# Mutating a minibinder against an archaeal YgjP-like metallopeptidase

The target is a YgjP-like metallopeptidase domain-containing protein from Archaea, and the sequence may cover only one domain. The site spans a lysine-rich, aromatic loop, the adjoining strands, and several helices with their connecting loops. The binder is an 87-residue helical miniprotein. Every structure and binding effect described here is a computational prediction, not a measurement.

Target sequence: MTPDEVHELVSRWAKELGVYPKRVRFQKMKYKWASASSKGTLTFSVDILELPYEVVEYIVVHELIHIKVGSPRHNRLFRALLSSYIPDWQALQRELMSYSSPGGIQE

Starting binder: SPSSPYWTPAERDIETIIDFLKLPLPAQEALRRLAREGFEDSDESVRRLIEILKGFGLSRERILEAFIEVGHFKEAAIEEMLDKVFQ

Co-folded model of the target and the binder:
């Protein structure tokens, strides 16, 4: 994927979820795939650009739901929203874990 | 506390870990202090978090489960640091 494709994905899902992130950024992150700041900035690891579209979509929706809920916790509302918008999220999370090898995507 | 987002990304991750592990108050205070002092995407920050949790008696497996519960950590990178701390 390209950064522009991730921006488009964020824009489409932000409208769907009724959230308005301020900015989308990319940077090298060793321990995280993504994060969101209190200012509404979404930060993605550059490593997500090598992931399949559906896995990136899961990451994007995960971060946007954190913004929507505004809670520091993965409460039942967070889980209910995630399941509603991405019913297969558990399979995508397992796929994402297969890409967590040191040094990025291998084999 | 107002209507704006009232926590940083670090505070969000830390609060999810606290809630998932049902940590006693001393452990909660230690983790919240770490978030206030600056929890970054760095070896030092991740090592300190794991060392605090280990110091409160949590197993490697239980700590890994907490990072997985947060949902946006790279599992293999966390496992590598856990191996260093628990070796």
């Amino acid at each position: 994927m390209t950064p522009d494709e991730v921006h488009e994905l964020v824009s489409r899902w932000a409208k769907e979820l009724g959230v308005y992130p301020k900015r989308v950024r990319f940077q090298k992150m060793k321990y995280k795939w993504a994060s969101a700041s209190s200012k509404g900035t979404l930060t993605f690891s550059v490593d997500i650009l090598e992931l399949p579209y559906e896995v990136v979509e899961y990451i994007v929706v995960h971060e946007l739901i954190h913004i929507k809920v505004g809670s520091p916790r993965h409460n039942r509302l967070f889980r209910a929203l995630l399941s509603s918008y991405i019913p297969d999220w558990q399979a995508l999370q397992r796929e994402l874990m297969s890409y967590s090898s040191p040094g990025g995507i291998q084999e | 506390s107002p209507s704006s987002p009232y926590w940083t990304p670090a505070e969000r991750d830390i609060e999810t870990i606290i809630d998932f592990l049902k940590l006693p108050l001393p452990a909660q205070e230690a983790l919240r202090r770490l978030a206030r002092e600056g929890f970054e995407d760095s070896d030092e920050s991740v090592r300190r978090l794991i060392e605090i949790l280990k110091g409160f008696g949590l197993s490697r497996e239980r700590i890994l489960e907490a990072f997985i519960e947060v949902g946006h950590f790279k599992e293999a990178a966390i496992e590598e640091m856990l191996d260093k701390v628990f070796q």

At the start, binder D41, D43 and the loop from H72 to K74 gather around target residues M29 to W33. The binder's first helix lies against target P72, and its fifth reaches target M97 and S100. Mutations are always in the binder, and each variant is compared with the best design so far.

## 1. Positions 15 and 42

E to Q at position 15 with S to D at position 42 is predicted to be neutral. In the first helix, Q15 keeps the glutamate's packing on target P72 and adds contact with target R73. Loop position 42 only grazes target Y31 with either side chain. The starting design stays.

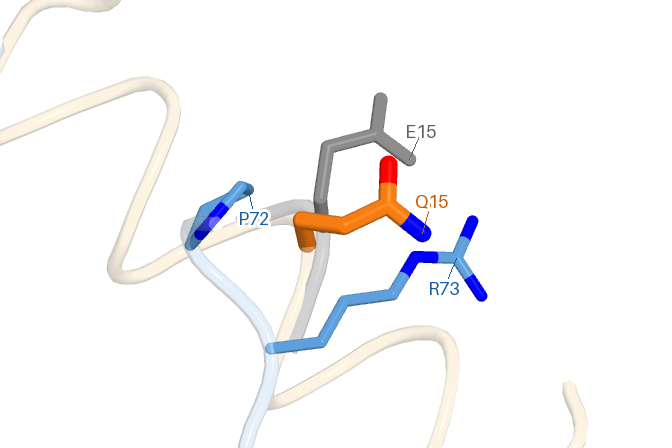
E to Q at position 15 near target P72 and R73, with the old side chain gray, the new one orange and the target's residues blue. The close-ups each come from a single predicted structure, whose polar contacts are dashed; some don't hold up in repeat predictions, and the text doesn't count them.

## 2. Position 15

E to V at position 15 leaves predicted binding about the same. Like glutamine, valine rests against target P72 and R73, suggesting that a charge is dispensable here in the starting design. The mutation is not kept.

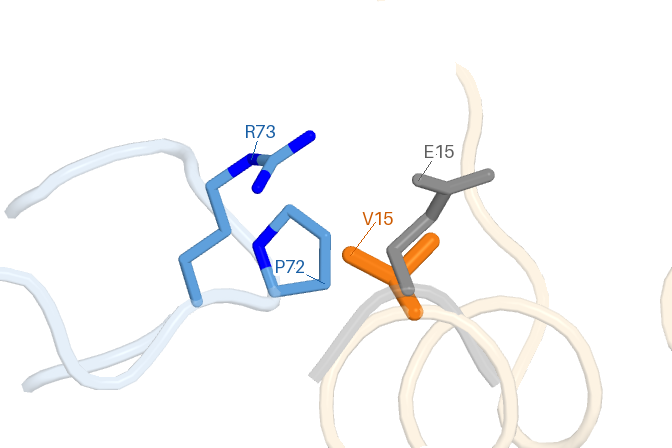
E to V at position 15, beside target P72 and R73.

## 3. Positions 68 and 80

I to L at position 68 with E to F at position 80 is computed to be neutral. In the fourth helix, L68 settles against target M97, which isoleucine only brushed. In the fifth, F80 meets target I105, where glutamate had no lasting partner. The added hydrophobic contact brings no clear gain, and neither mutation is retained.

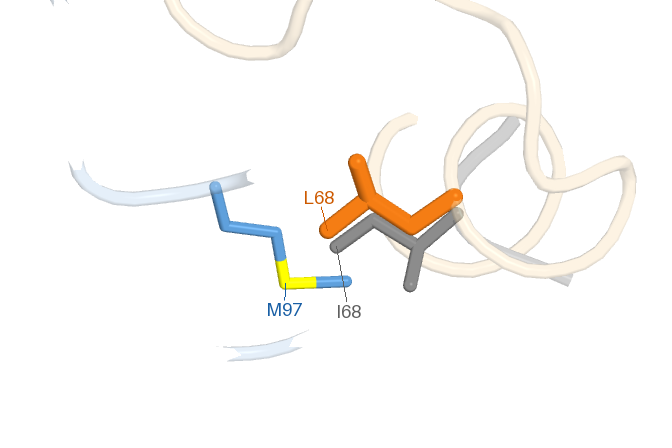
I to L at position 68, with target M97.

## 4. Position 70

V to I at position 70 makes no appreciable difference to the calculation. This fourth-helix residue keeps its backbone hydrogen bond to target H74 and adds one to target H62. Because both use the main chain, a slightly larger side chain may matter little. Valine stays.

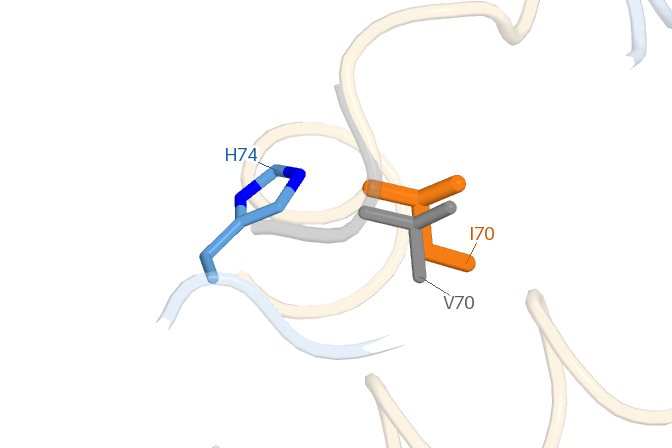
V to I at position 70, with target H74.

## 5. Positions 69 and 74

E to H at position 69 with K to W at position 74 is predicted to be deleterious. Binder H69, in the fourth helix, loses the salt bridge to target R79. In the following loop, W74 packs on target Y31 through W33 and L96, but gives up lysine's salt bridge to target D47 and hydrogen bond to the target M29 backbone. Aromatic packing may not repay these losses, though either mutation could be responsible. Both are dropped.

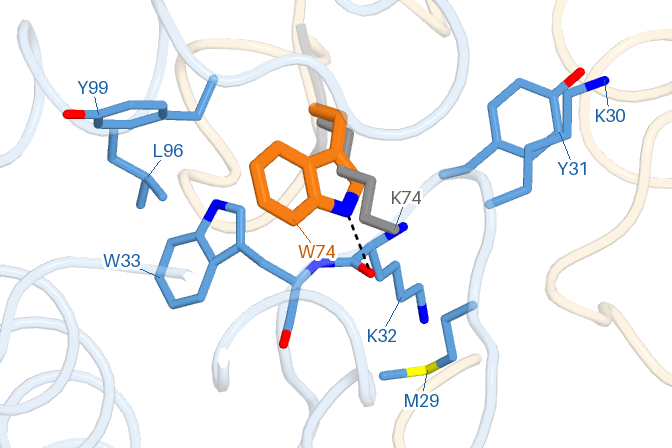
K to W at position 74, among target M29 to W33, L96 and Y99.

## 6. Positions 9 and 77

With P to S at position 9 and A to Q at position 77, the modelled interface improves. In the first helix, proline packed on target S35 to S37, which serine touches only lightly. In the fifth, Q77 extends alanine's contact with target Y31 to target K30. The longer side chain may cover that loop better, but the two contributions cannot be separated. This becomes the best design so far.

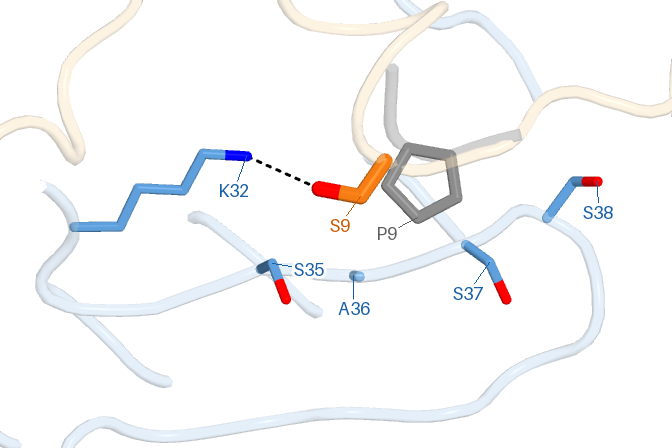
P to S at position 9, near target K32 and S35 to S38.

## 7. Position 19

D to E at position 19 is computed to be favorable. The first-helix aspartate hardly reached target R73, whereas glutamate packs on target N75 and hydrogen bonds to it. Nearby, binder E15 gains a salt bridge to target R73, although binder R32 now lies near that same positive charge. The charge at 19 is unchanged, so extra reach is a plausible explanation. E19 is carried forward.

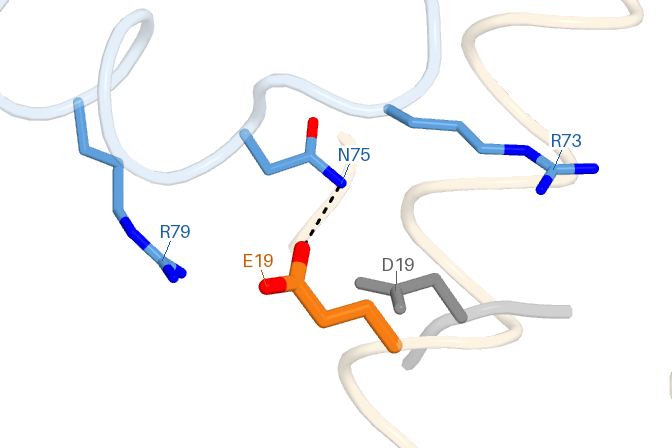
D to E at position 19, with target R73, N75 and R79.

## 8. Positions 11 and 78

E to F at position 11 with I to E at position 78 is strongly disfavored by the calculation. F11 in the first helix and E78 in the fifth turn faint contacts into packing on target P72 and Y31, respectively. Meanwhile binder H72 loses its hold on target A34. Replacing a hydrophobic helix residue with a charge might disturb the binder's own packing, but the contacts do not settle the cause. The pair is discarded.

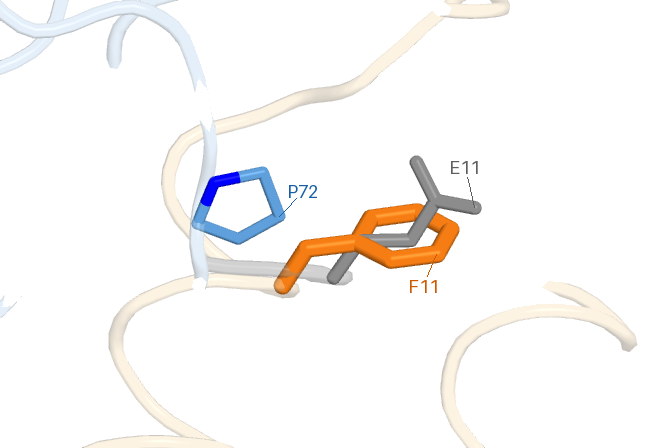
E to F at position 11, beside target P72.

## 9. Positions 42 and 68

S to W at position 42 with I to Y at position 68 is predicted to bind much more weakly. W42 remains at the fringe of target Y31. Y68 keeps the packing on target M97 and adds hydrogen bonds to target Q93, while distant binder R12 trades hydrogen bonds to target H66 and S71 for a salt bridge to target E63. The added bulk may shift the binder, though the local contacts do not explain so large a decline. Neither mutation is kept.

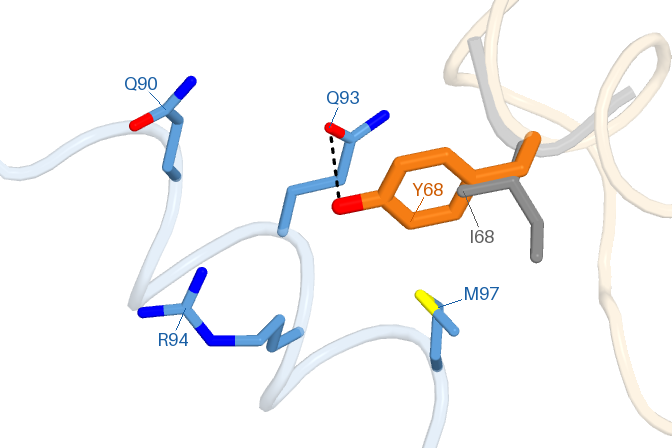
I to Y at position 68, with target Q90, Q93, R94 and M97.

## 10. Positions 12 and 69

The modelled interface deteriorates with R to D at position 12 and E to Q at position 69. The first-helix arginine hydrogen bonded to target H66, N75 and the backbone of S71 and P72; the short aspartate keeps only the bond to H66, along with the packing. Uncharged Q69 cannot form the salt bridge to target R79. Either loss could account for the result, and both mutations are dropped.

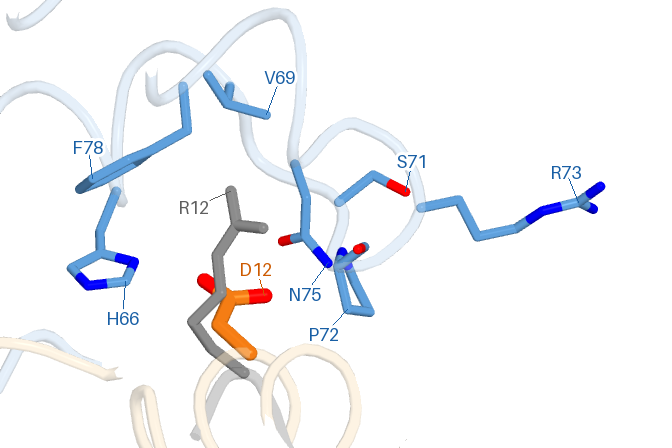
R to D at position 12, near target H66, S71, P72 and N75.

## 11. Positions 12 and 15

R to W at position 12 with E to L at position 15 is computed to be unfavorable. W12 spreads over target A36 to S38 and G70 to P72 but makes none of arginine's hydrogen bonds. L15 has no persistent partner, so the salt bridge to target R73 disappears. Hydrophobic surface seems a poor substitute for this polar network, and the best design so far stands.

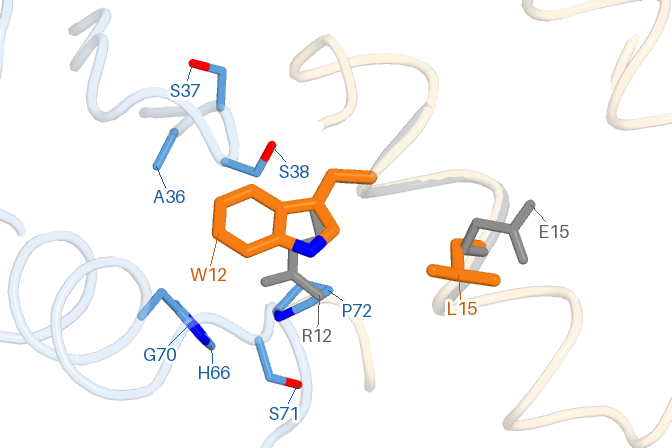
R to W at position 12 and E to L at position 15 near target A36 to S38, H66 and G70 to P72, with the old binder laid onto the new pose.

## 12. Position 72

H to R at position 72 is predicted to bind more weakly. This loop residue keeps its hydrogen bonds to the target W33 and A34 backbone and gains a salt bridge to target E63, but stops packing on A34. Elsewhere, binder W7 loses its hydrogen bonds to target S38. The compact histidine probably fits here better than a long arginine, despite the charge pairing, and it stays.

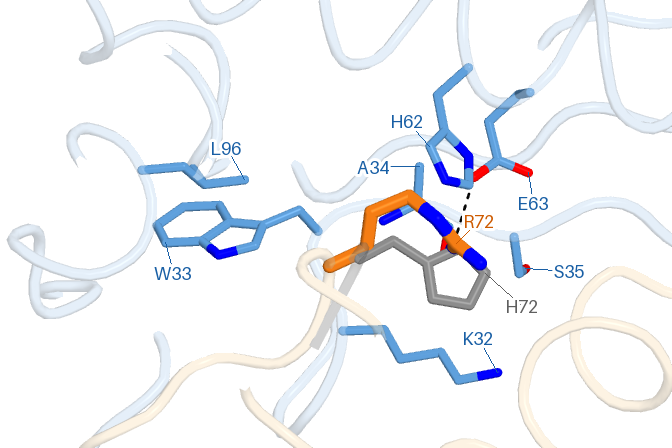
H to R at position 72, with target W33, A34, H62 and E63.

## 13. Position 73

F to Y at position 73 is predicted to be neutral. From the same loop, either ring lies against target Y31 and K32, and the added hydroxyl finds no new partner. Phenylalanine is retained.

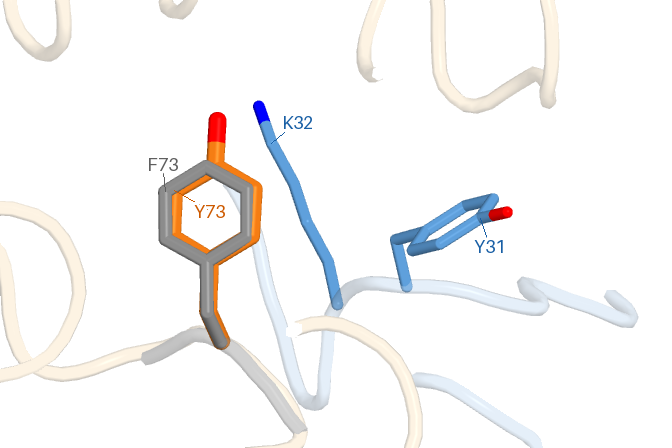
F to Y at position 73, against target Y31 and K32.

## 14. Positions 68 and 74

I to V at position 68 with K to A at position 74 is disfavored by the calculation. V68 still packs on target M97. A74 keeps the backbone pairing with target Y31 but loses the salt bridge to target D47 and the hydrogen bonds to target S45 and M29. As with tryptophan, losing the lysine is the likelier cause, though it is not isolated. Neither mutation is carried forward.

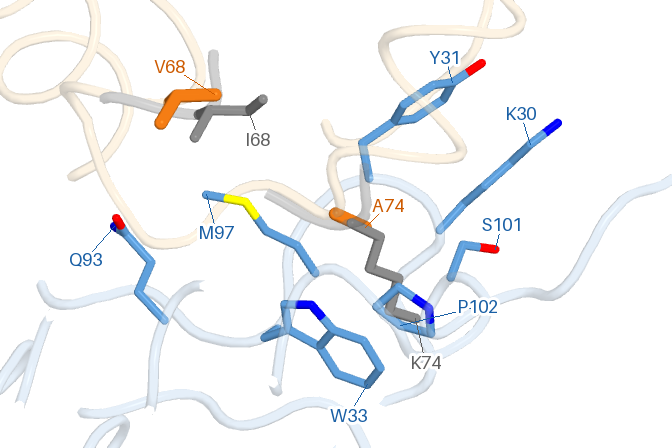
K to A at position 74 and I to V at position 68, with target Y31, W33 and M97.

## 15. Positions 73 and 75

F to Q at position 73 with E to L at position 75 is computed to be strongly unfavorable. Q73 makes a backbone hydrogen bond to target W33 but loses the ring's packing on target Y31 and K32. L75, in the fifth helix, preserves glutamate's contacts with target M97 and S100. Since tyrosine was tolerated at 73, the missing ring is the main suspect. The pair is set aside.

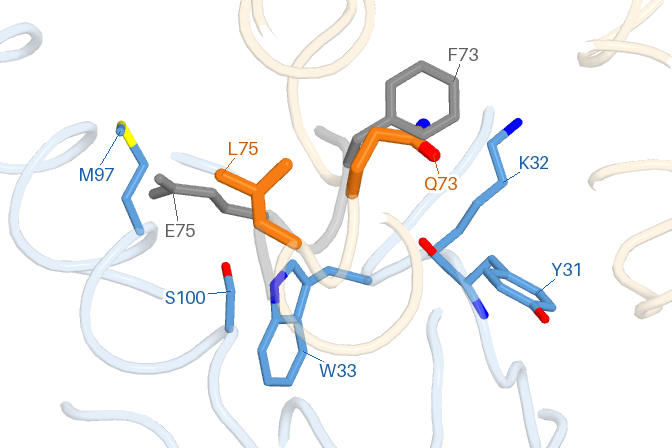
F to Q at position 73 and E to L at position 75, with target Y31 to W33, M97 and S100.

## 16. Positions 19 and 75

E to M at position 19 with E to I at position 75 is predicted to be beneficial. M19 gives up the hydrogen bond to target N75 and packs on target R73. I75 loses a backbone hydrogen bond to target S100 but stays against target M97, whose nonpolar side chain may suit it better than an acid. Neither mutation can be credited alone, and both enter the best design so far.

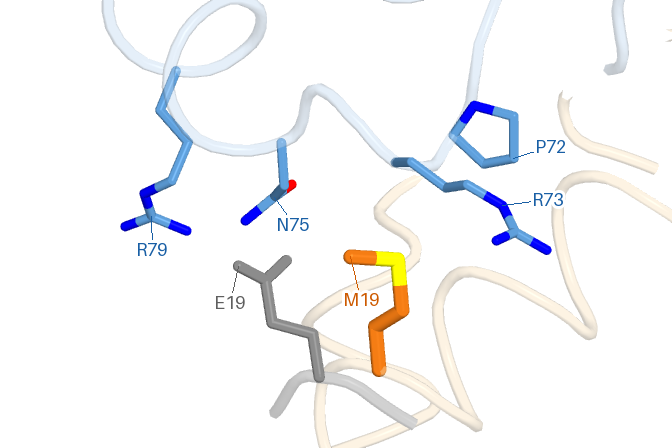
E to M at position 19, with target P72, R73, N75 and R79.

## 17. Positions 2 and 6

P to Q at position 2 with Y to L at position 6 leaves the modelled interface about as favorable as before. In the N-terminal loop, position 2 has no lasting target contact either way. L6 only skims target S38 and K39, whereas tyrosine packed on K39, so that contact appears to matter little. Neither mutation is kept.

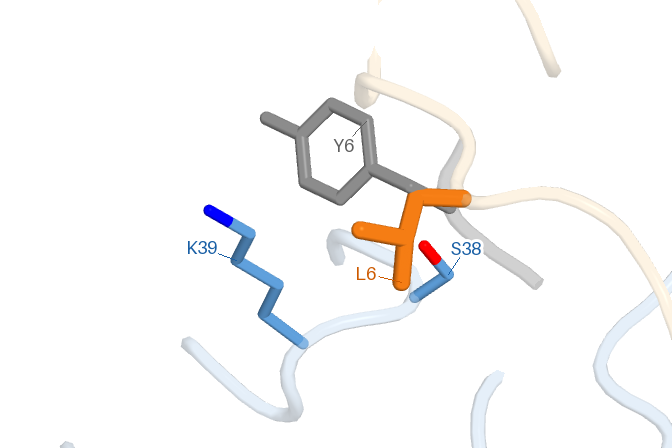
Y to L at position 6, near target S38 and K39.

## The overall best design

Variant 16 is the overall best, carrying S9, M19, I75 and Q77. It is predicted to bind far more tightly than the starting design, and its interface is modelled with confidence.

Final binder: SPSSPYWTSAERDIETIIMFLKLPLPAQEALRRLAREGFEDSDESVRRLIEILKGFGLSRERILEAFIEVGHFKIAQIEEMLDKVFQ

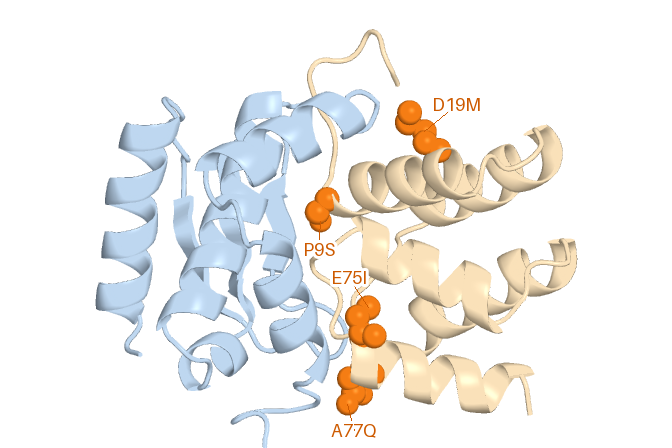
The whole final complex, with the target pale blue, the binder pale orange and side chains that differ from the start as orange spheres.

## What the target wants from a binder

The predictions favor a binder that surrounds the target loop from M29 to W33. They prefer a compact histidine at binder position 72, an aromatic ring at 73, and a lysine at 74 reaching target D47 and S45. Binder D41 and D43 also grip this loop, as D13 does target K32, but these were never varied.

Around target P72, the predictions favor a hydrogen-bonding arginine at binder position 12 and a long side chain at 19, where charge appears unnecessary. An acid at binder position 69 pairs with target R79. Moderately sized hydrophobic residues at 68 and 75 suit target M97, and the favored design has serine at 9 and glutamine at 77. Most of these preferences are inferred from paired mutations.

The predictions argue against trading the polar contacts of binder R12, E69 and K74 for extra packing, removing the ring at 73, or putting arginine at 72. They strongly disfavor W42 with Y68 and F11 with E78, even though both pairs add contacts.